Q: What is the target?

A: It is an NHL repeat-containing protein from Rotaria sordida, possibly just one domain of it. The site is a largely hydrophobic surface of strands bordered by loops.

Q: The target sequence is: MILNTKNNDLYVLDSGNNRILKYSIHNSSEATVIVDNLNSPTAFVMDNNINENLYIVVYNAVSNIYQIVLSSRNSPTAKNRVIKNGTNTKSFGIQLDFELNIYISEWENHRVVKWLAPKYEKYMIVAGNGSSGSEQNQLNYPQGIYVDNNGSLFIADTKNNRIQKWLQNSTIGITVATSIQIPVYMNQSHQME

The starting binder, 63 residues long, is: MKTLKERALENLKLMKKLQKAYKKSQKKAKKLKKAGKEKELEKVMTEDNYIAARLMIAVYFQN

In silico complex, binder last:
């Protein structure tokens, strides 16, 4: 869920219907469908400070990769475009920094990667060593992520029932919470392991 | 049972409150670091981390 802070419009992933809805706080009780026909979308983020473009992570079950879809809000002809084919995993977490680098939690790869703007041809591993576990350098099916203004990465380390903080360029994280209810992404079909 | 809009609006109020609290906490931490007040900084950073964790949870709102 994303708030546009300039106009207080609220953007919500309606994952069961493969779409993103907008609620205008000022004028309507009804949602507007702003993105549709997505392929199993799991998370999204918006660039509030530049173009208000939507970056949406989806899963291609044929190729077993996540994909990053760019939805341009003001483009009538190129509304939805796959800008990156990811790695062989599902993802339930996406974030941007102010340089428009794209952070992705790679659920089955037990890591968070940073795809480098503007071409997204290369990525860096920014958290997790790729091995599932509970050590300081490990993650276990990570889902939600958040990047603060200082470049610190917060990760829902879901199967370890903890939230980790990874400083920029760190090879380990610290546990910052264990008592917070961690949301688990679930669809209606089956549990994802 | 609350509608999707009602749940989204409640979460929006929470996000705004958390964003404001996070900004205030970051500003306080910056002042304490400059003043060399290590023990007070540690307490503020613990609170700061908790607020950021809650912001992350609110971003991944589920319908």

How do they meet?

A: Binder helix 1 lies along target M1, L3, L10 and I25, while helix 2 covers target G144 to Y146, F154 and I163. All structures and binding changes here are computed predictions, unconfirmed by measurement. Each trial edits the best design so far, called the parent sequence.

Q: Trial 1 makes L4N and I57Y. Is it predicted to outperform the parent sequence?

A: No, it is predicted to underperform. Binder L4 rests against target V12, whereas N4 has no steady partner. Binder I57 fits among target I163, I180 and P183, but Y57 only grazes P183. Either loss of hydrophobic contact could be responsible.

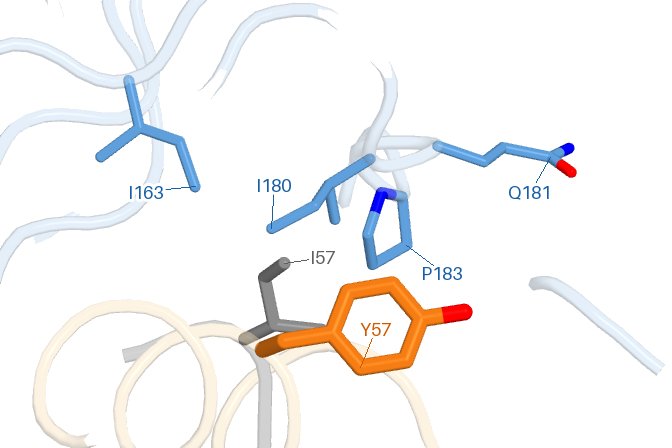
I57Y near target I163, I180 and P183, with the old side chain gray, the new one orange and target residues blue. Here and below, any dashes link polar atoms that lie close in one sampled model; the text goes by what most predictions agree on, which may be fewer bonds.

Q: Does predicted binding rise in trial 2, with Y22F, A52L, Y60H and N63P?

A: No, it falls, and the binder cannot be placed reliably. Y22F removes the hydroxyl suited to bonding with target D148, and Y60H replaces a residue that hydrogen bonds to the backbone of target I94 and I145. No single edit can be blamed.

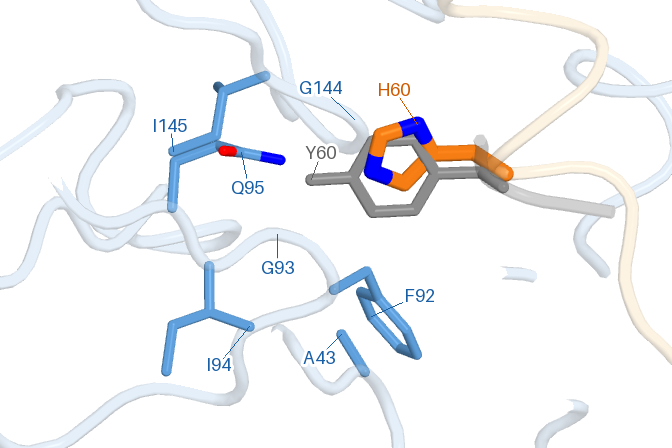
Y60H near target G93, I94, G144 and I145.

Q: Would L9V, A53G, R54H and Y60K, in trial 3, loosen the binder's grip?

A: Yes, its predicted grip loosens greatly, and its position becomes uncertain. Binder L9 and A53, which touch target I25 and I163 respectively, both shrink. Glycine may also destabilize helix 2, and K60 puts a charge where a ring was nestled.

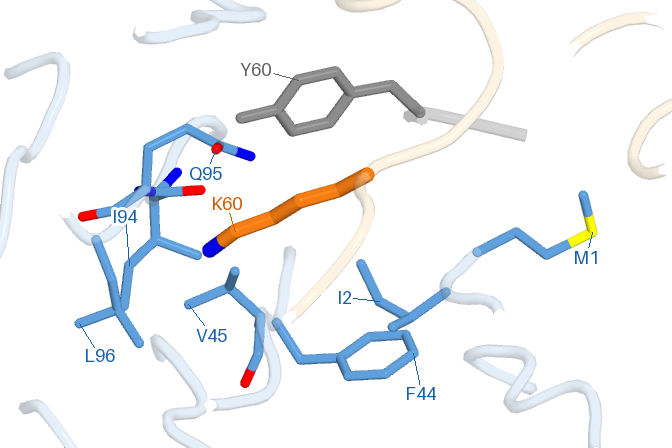
Y60K laid onto the parent sequence's pose, near target I94, Q95 and L96.

Q: Is trial 4, N11K with M56Q, expected to bind better than the parent sequence?

A: No, far worse, with no dependable bound structure. In the parent sequence, N11 touches target M1, and M56 fills a hydrophobic pocket that includes target Y146, F154, A156 and I163. Polar glutamine plausibly suits that pocket poorly, though K11 may contribute.

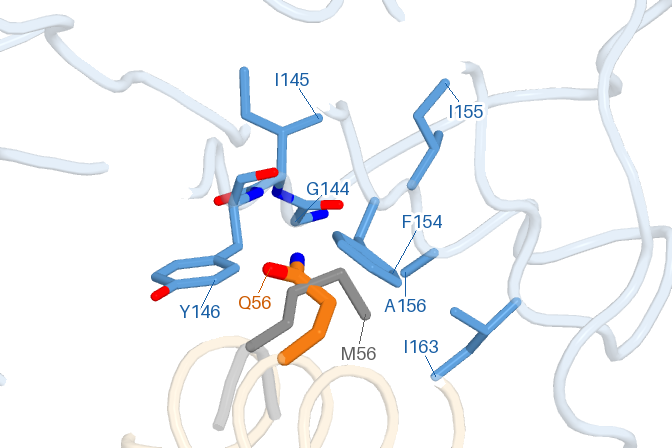
M56Q among target Y146, F154, A156 and I163.

Q: Does binding rise after N11D and Y60W in trial 5?

A: No, predicted binding falls sharply, and the new contacts are uncertain. Tryptophan may fit poorly beside target G93 and G144, and it lacks tyrosine's hydroxyl. The new charge at binder position 11 is another possible cause.

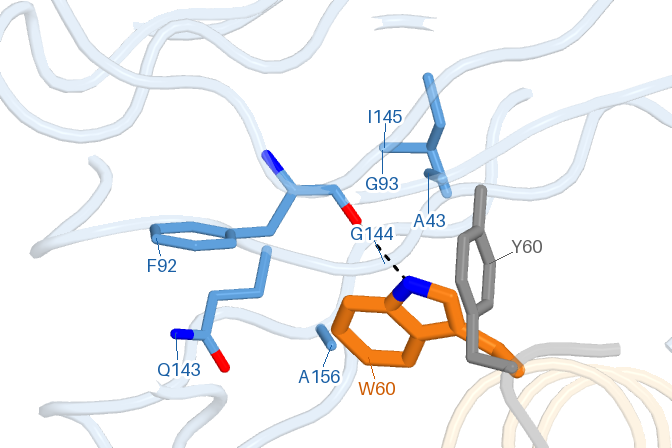
Y60W near target G93, G144 and I145.

Q: Would trial 6, with L12V and A52R, lose grip on the target?

A: Yes, its modelled grip loosens. Binder V12 keeps target I25 but trades L3 for L10. Binder R52 stays against target F154 and forms a salt bridge with D148, yet it approaches the positive target K165, and binder Y22 loses its bond to D148. The salt bridge may cost more than it returns.

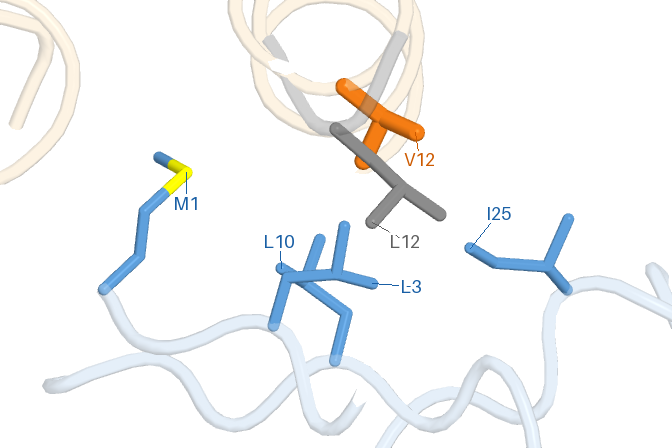
L12V near target L3, L10 and I25.

Q: Trial 7 makes M15Y and Q26N. Does it outperform the parent sequence?

A: Yes, by a large predicted margin, and both helix 1 edits are carried forward. Binder M15 only brushes target M1, whereas Y15 lies against it, and binder L12 now meets M1 too. The shorter binder N26 loses the hydrogen bond to target N150 here. Better packing around M1 seems the likelier cause, though the edits are not separated.

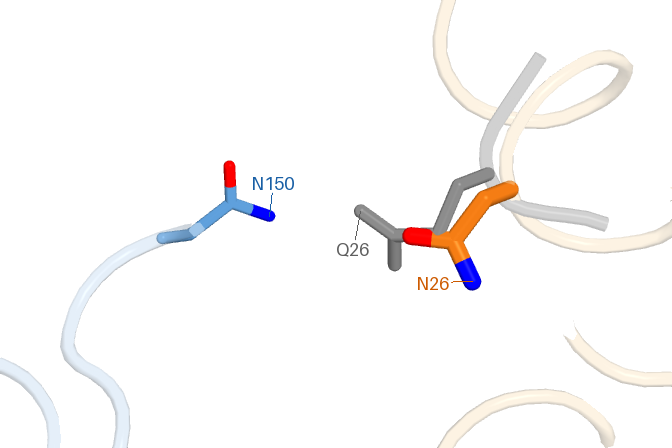
Q26N beside target N150.

Q: Does binding rise in trial 8, with A8K, Y22R, M45V and N63D?

A: No, it is predicted to fall steeply, with no trustworthy placement. Binder N63, in the terminal loop, hydrogen bonds to target D14, which might repel an aspartate. Binder K8 would also bring charge toward the hydrophobic target L10 and V12.

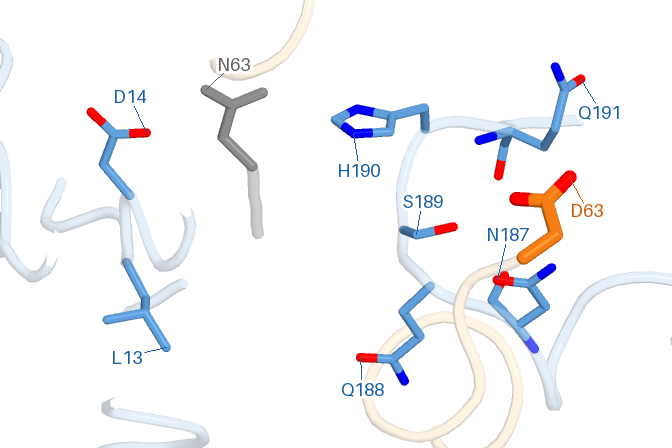
N63D laid onto the parent sequence's pose, near target L13 and D14.

Q: Would N11R and Y60S loosen the grip in trial 9?

A: Yes, the predicted grip is much looser, and the binder shifts. Binder R11 still touches target M1. Binder S60 only skims target G144 and loses tyrosine's bonds to the I94 and I145 backbone, perhaps because it is too short.

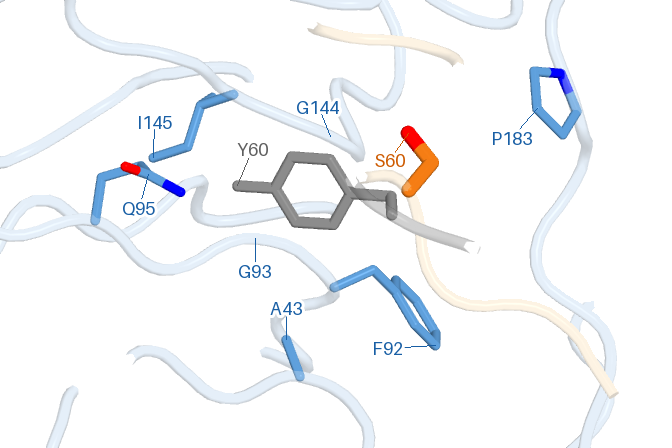
Y60S near target G93, G144 and I145.

Q: Does trial 10, Q19L with Y60N, outperform the parent sequence?

A: Yes, it is predicted to bind better, and both edits are kept. Binder N60 gives up tyrosine's contacts with target A43, G93 and I94, but still sits against G144 and bonds to the I145 backbone. That bond may matter more than the ring. Binder position 19 has no steady partner before or after, so the contacts do not explain the gain itself.

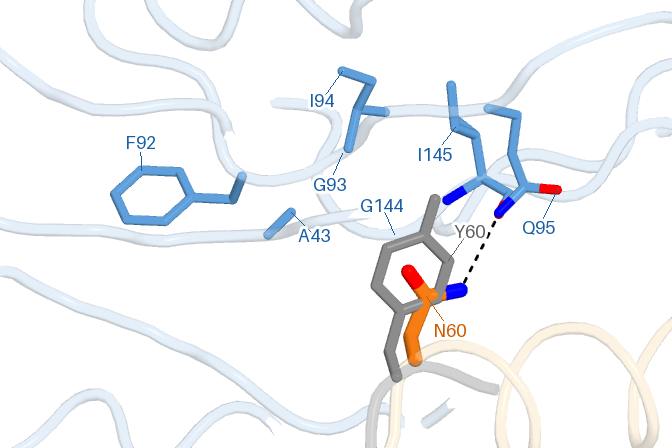
Y60N near target I94, G144 and I145.

Q: Does binding rise after L12A, M56V, A58V and Q62R in trial 11?

A: Yes, predicted binding rises, and all four join the parent sequence. Binder V56 keeps methionine's pocket partners, and V58 remains marginal. Binder A12 releases target L3 and I25, while binder Y15 and K16 pick up L3. Binder R62 keeps target L13, T42 and Y185 but loses a bond to S15. The pocket evidently accepts a smaller hydrophobic residue, but the source of the improvement is unclear.

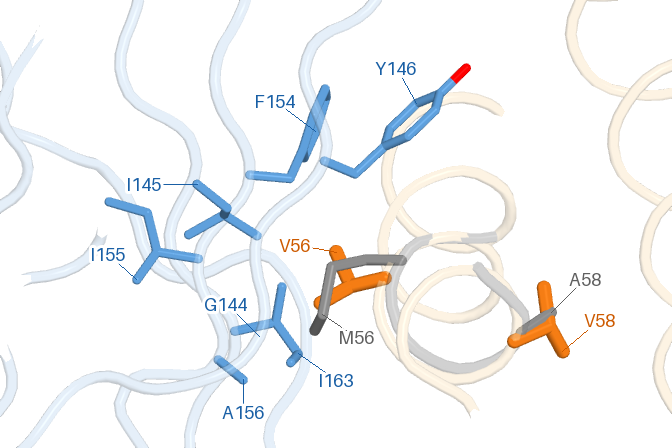
M56V and A58V, with target Y146, F154, A156 and I163.

Q: Would trial 12, with N49K and I57E, lose grip?

A: Yes, its computed grip loosens greatly. Binder K49 keeps target V176 but loses the hydrogen bond to target K165, whose charge it now shares. Binder E57 gives up isoleucine's close fit with target I180, I182 and P183, a nonpolar patch likely to disfavor a carboxylate.

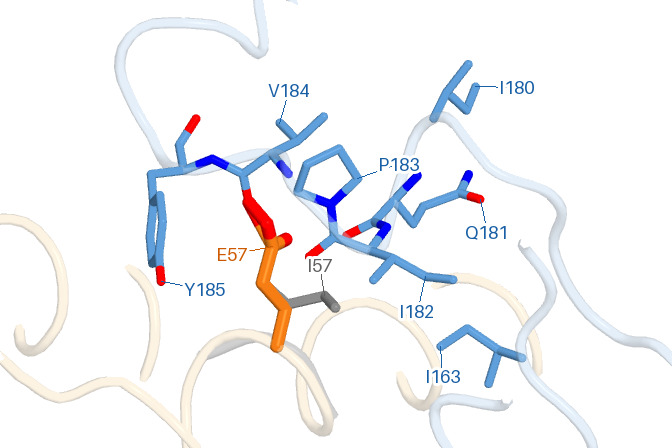
I57E near target I180, I182 and P183.

Q: Trial 13 makes L4F and A8G. Does it outperform the parent sequence?

A: No, it is predicted to underperform. Binder F4 meets target V12 more fully than leucine does, but G8 only grazes target L10. Binder A12 and Y15 lose target L10 and M1 respectively. Glycine's flexibility or the larger ring may unsettle helix 1.

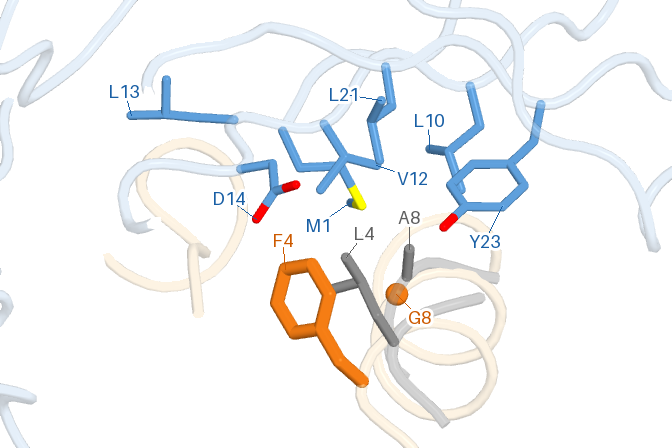
L4F and A8G near target M1, L10 and V12.

Q: Does binding rise with V59T and F61M in trial 14?

A: No, the prediction is a large fall. Binder V59 bonds backbone to backbone with target M1 and leans on Y146, and the more polar T59 holds neither firmly. Binder M61 keeps its own backbone bond but loses the ring's packing against target M1 and V12. Both edits may weaken the anchoring where helix 2 becomes loop.

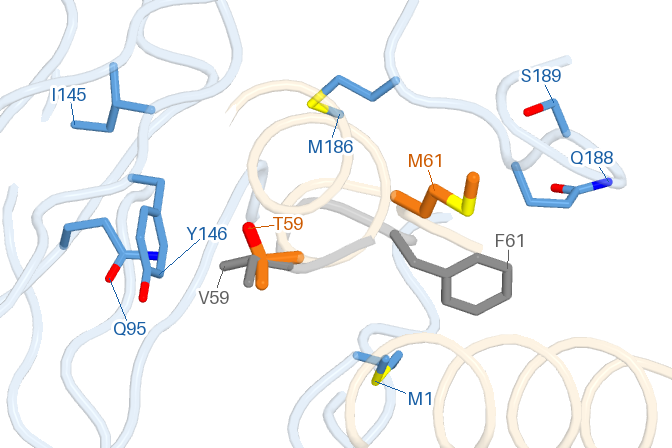
F61M and V59T near target M1, Q95 and Y146.

Q: Would L4Y and N60R, in trial 15, loosen the grip?

A: Yes, the expected grip is far looser. Binder Y4 settles against target V12, while R60 reaches target F92 and Y185 and abandons G144 and the I145 backbone. Binder Y15 also loses target M1 and L3. This again suggests that the I145 bond matters, without isolating it.

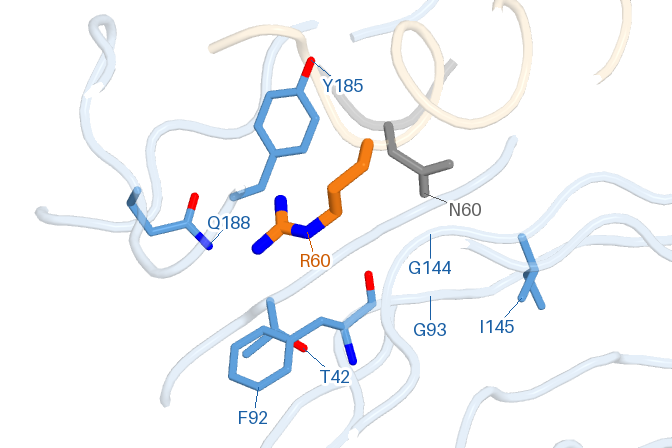
N60R near target F92, G144, I145 and Y185.

Q: Does trial 16, with L4Q, A53E, V56I and F61N, outperform the parent sequence?

A: No, predicted binding is far worse, and the complex is poorly defined. Binder E53 puts a charge where alanine meets target I163, and N61 removes the ring that covers target M1 and V12. The effect of the conservative V56I cannot be separated from the rest.

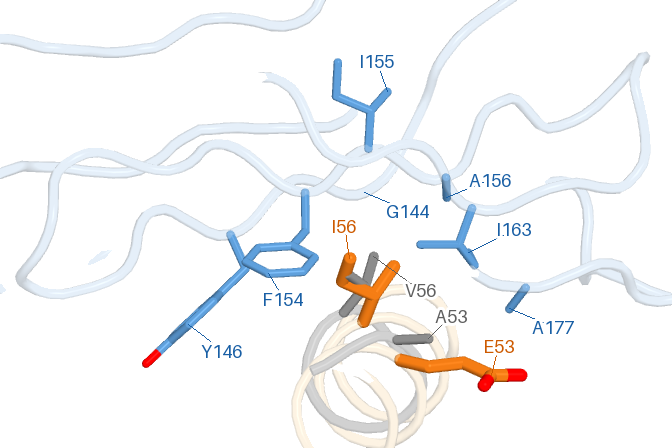
V56I and A53E near target Y146, F154 and I163.

Q: Does binding rise after V56Y and R62V in trial 17?

A: No, modelled binding falls sharply, and the binder moves. Binder Y56 retains only Y146 and F154 of the target pocket, suggesting that it is too bulky to enter. Binder V62 touches target M1 in place of L13, Y185 and the T42 backbone.

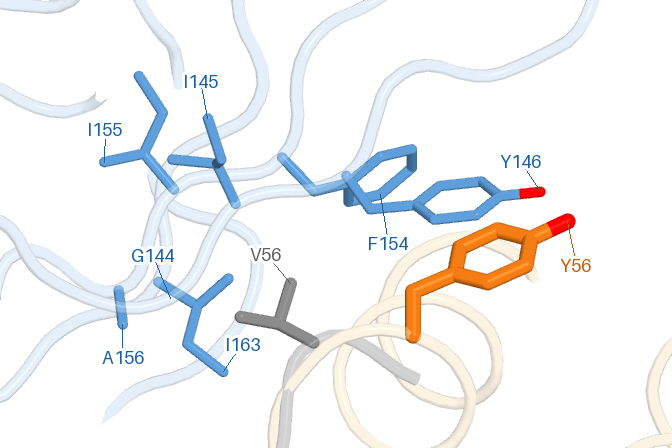
V56Y near target Y146, F154, A156 and I163.

Q: Would trial 18, with K5F, A8V, N49W and Y50L, lose grip?

A: Yes, its predicted grip loosens, although binder F5 adds target S29 and binder V8 settles against target L10, V12 and Y23. Binder W49 touches target K165 without asparagine's hydrogen bond, and binder L50 leaves target A177 and I180 for Q181. Binder I57 also loses target I180 and P183. The helix 2 losses may outweigh the added packing.

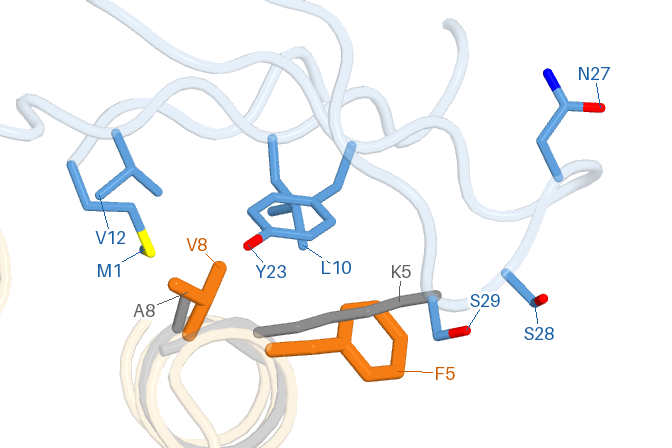
K5F and A8V near target L10, V12, Y23 and S29.

Q: Which design is best overall?

A: The one from trial 11, which carries L12A, M15Y, Q19L, Q26N, M56V, A58V, Y60N and Q62R. It is predicted to bind far better than the start, with a confidently modelled interface.

Its sequence is: MKTLKERALENAKLYKKLLKAYKKSNKKAKKLKKAGKEKELEKVMTEDNYIAARLVIVVNFRN

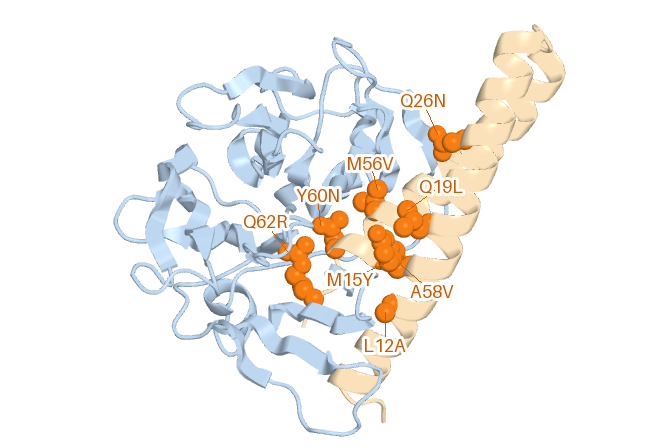
The final complex, with the target pale blue, the binder pale orange and side chains that differ from the start as orange spheres.

Q: What does this target want from a binder?

A: The predictions favor a hydrophobic face on helix 2, though every trial combines edits, so individual preferences are inferences. Binder position 56 suits valine or methionine in the pocket around target F154 and I163. It is flanked by small A52 and A53, with Y50 and I57 against the target loop around I180.

They also favor neutral hydrogen bonding residues: binder N60 to the target I145 backbone, binder N49 to target K165, and binder Y22 to target D148. Target M1 is best enclosed by aromatic binder Y15 and F61 and the backbone of V59, while binder R62 and N63 hold the target's L13 to S15 stretch.

The predictions disfavor charge at binder positions 52, 53 and 57, glutamine or tyrosine at 56, glycine in the helices, and residues at 60 that cannot keep the backbone bond. New contacts at the edges do not appear to repay the loss of these central ones.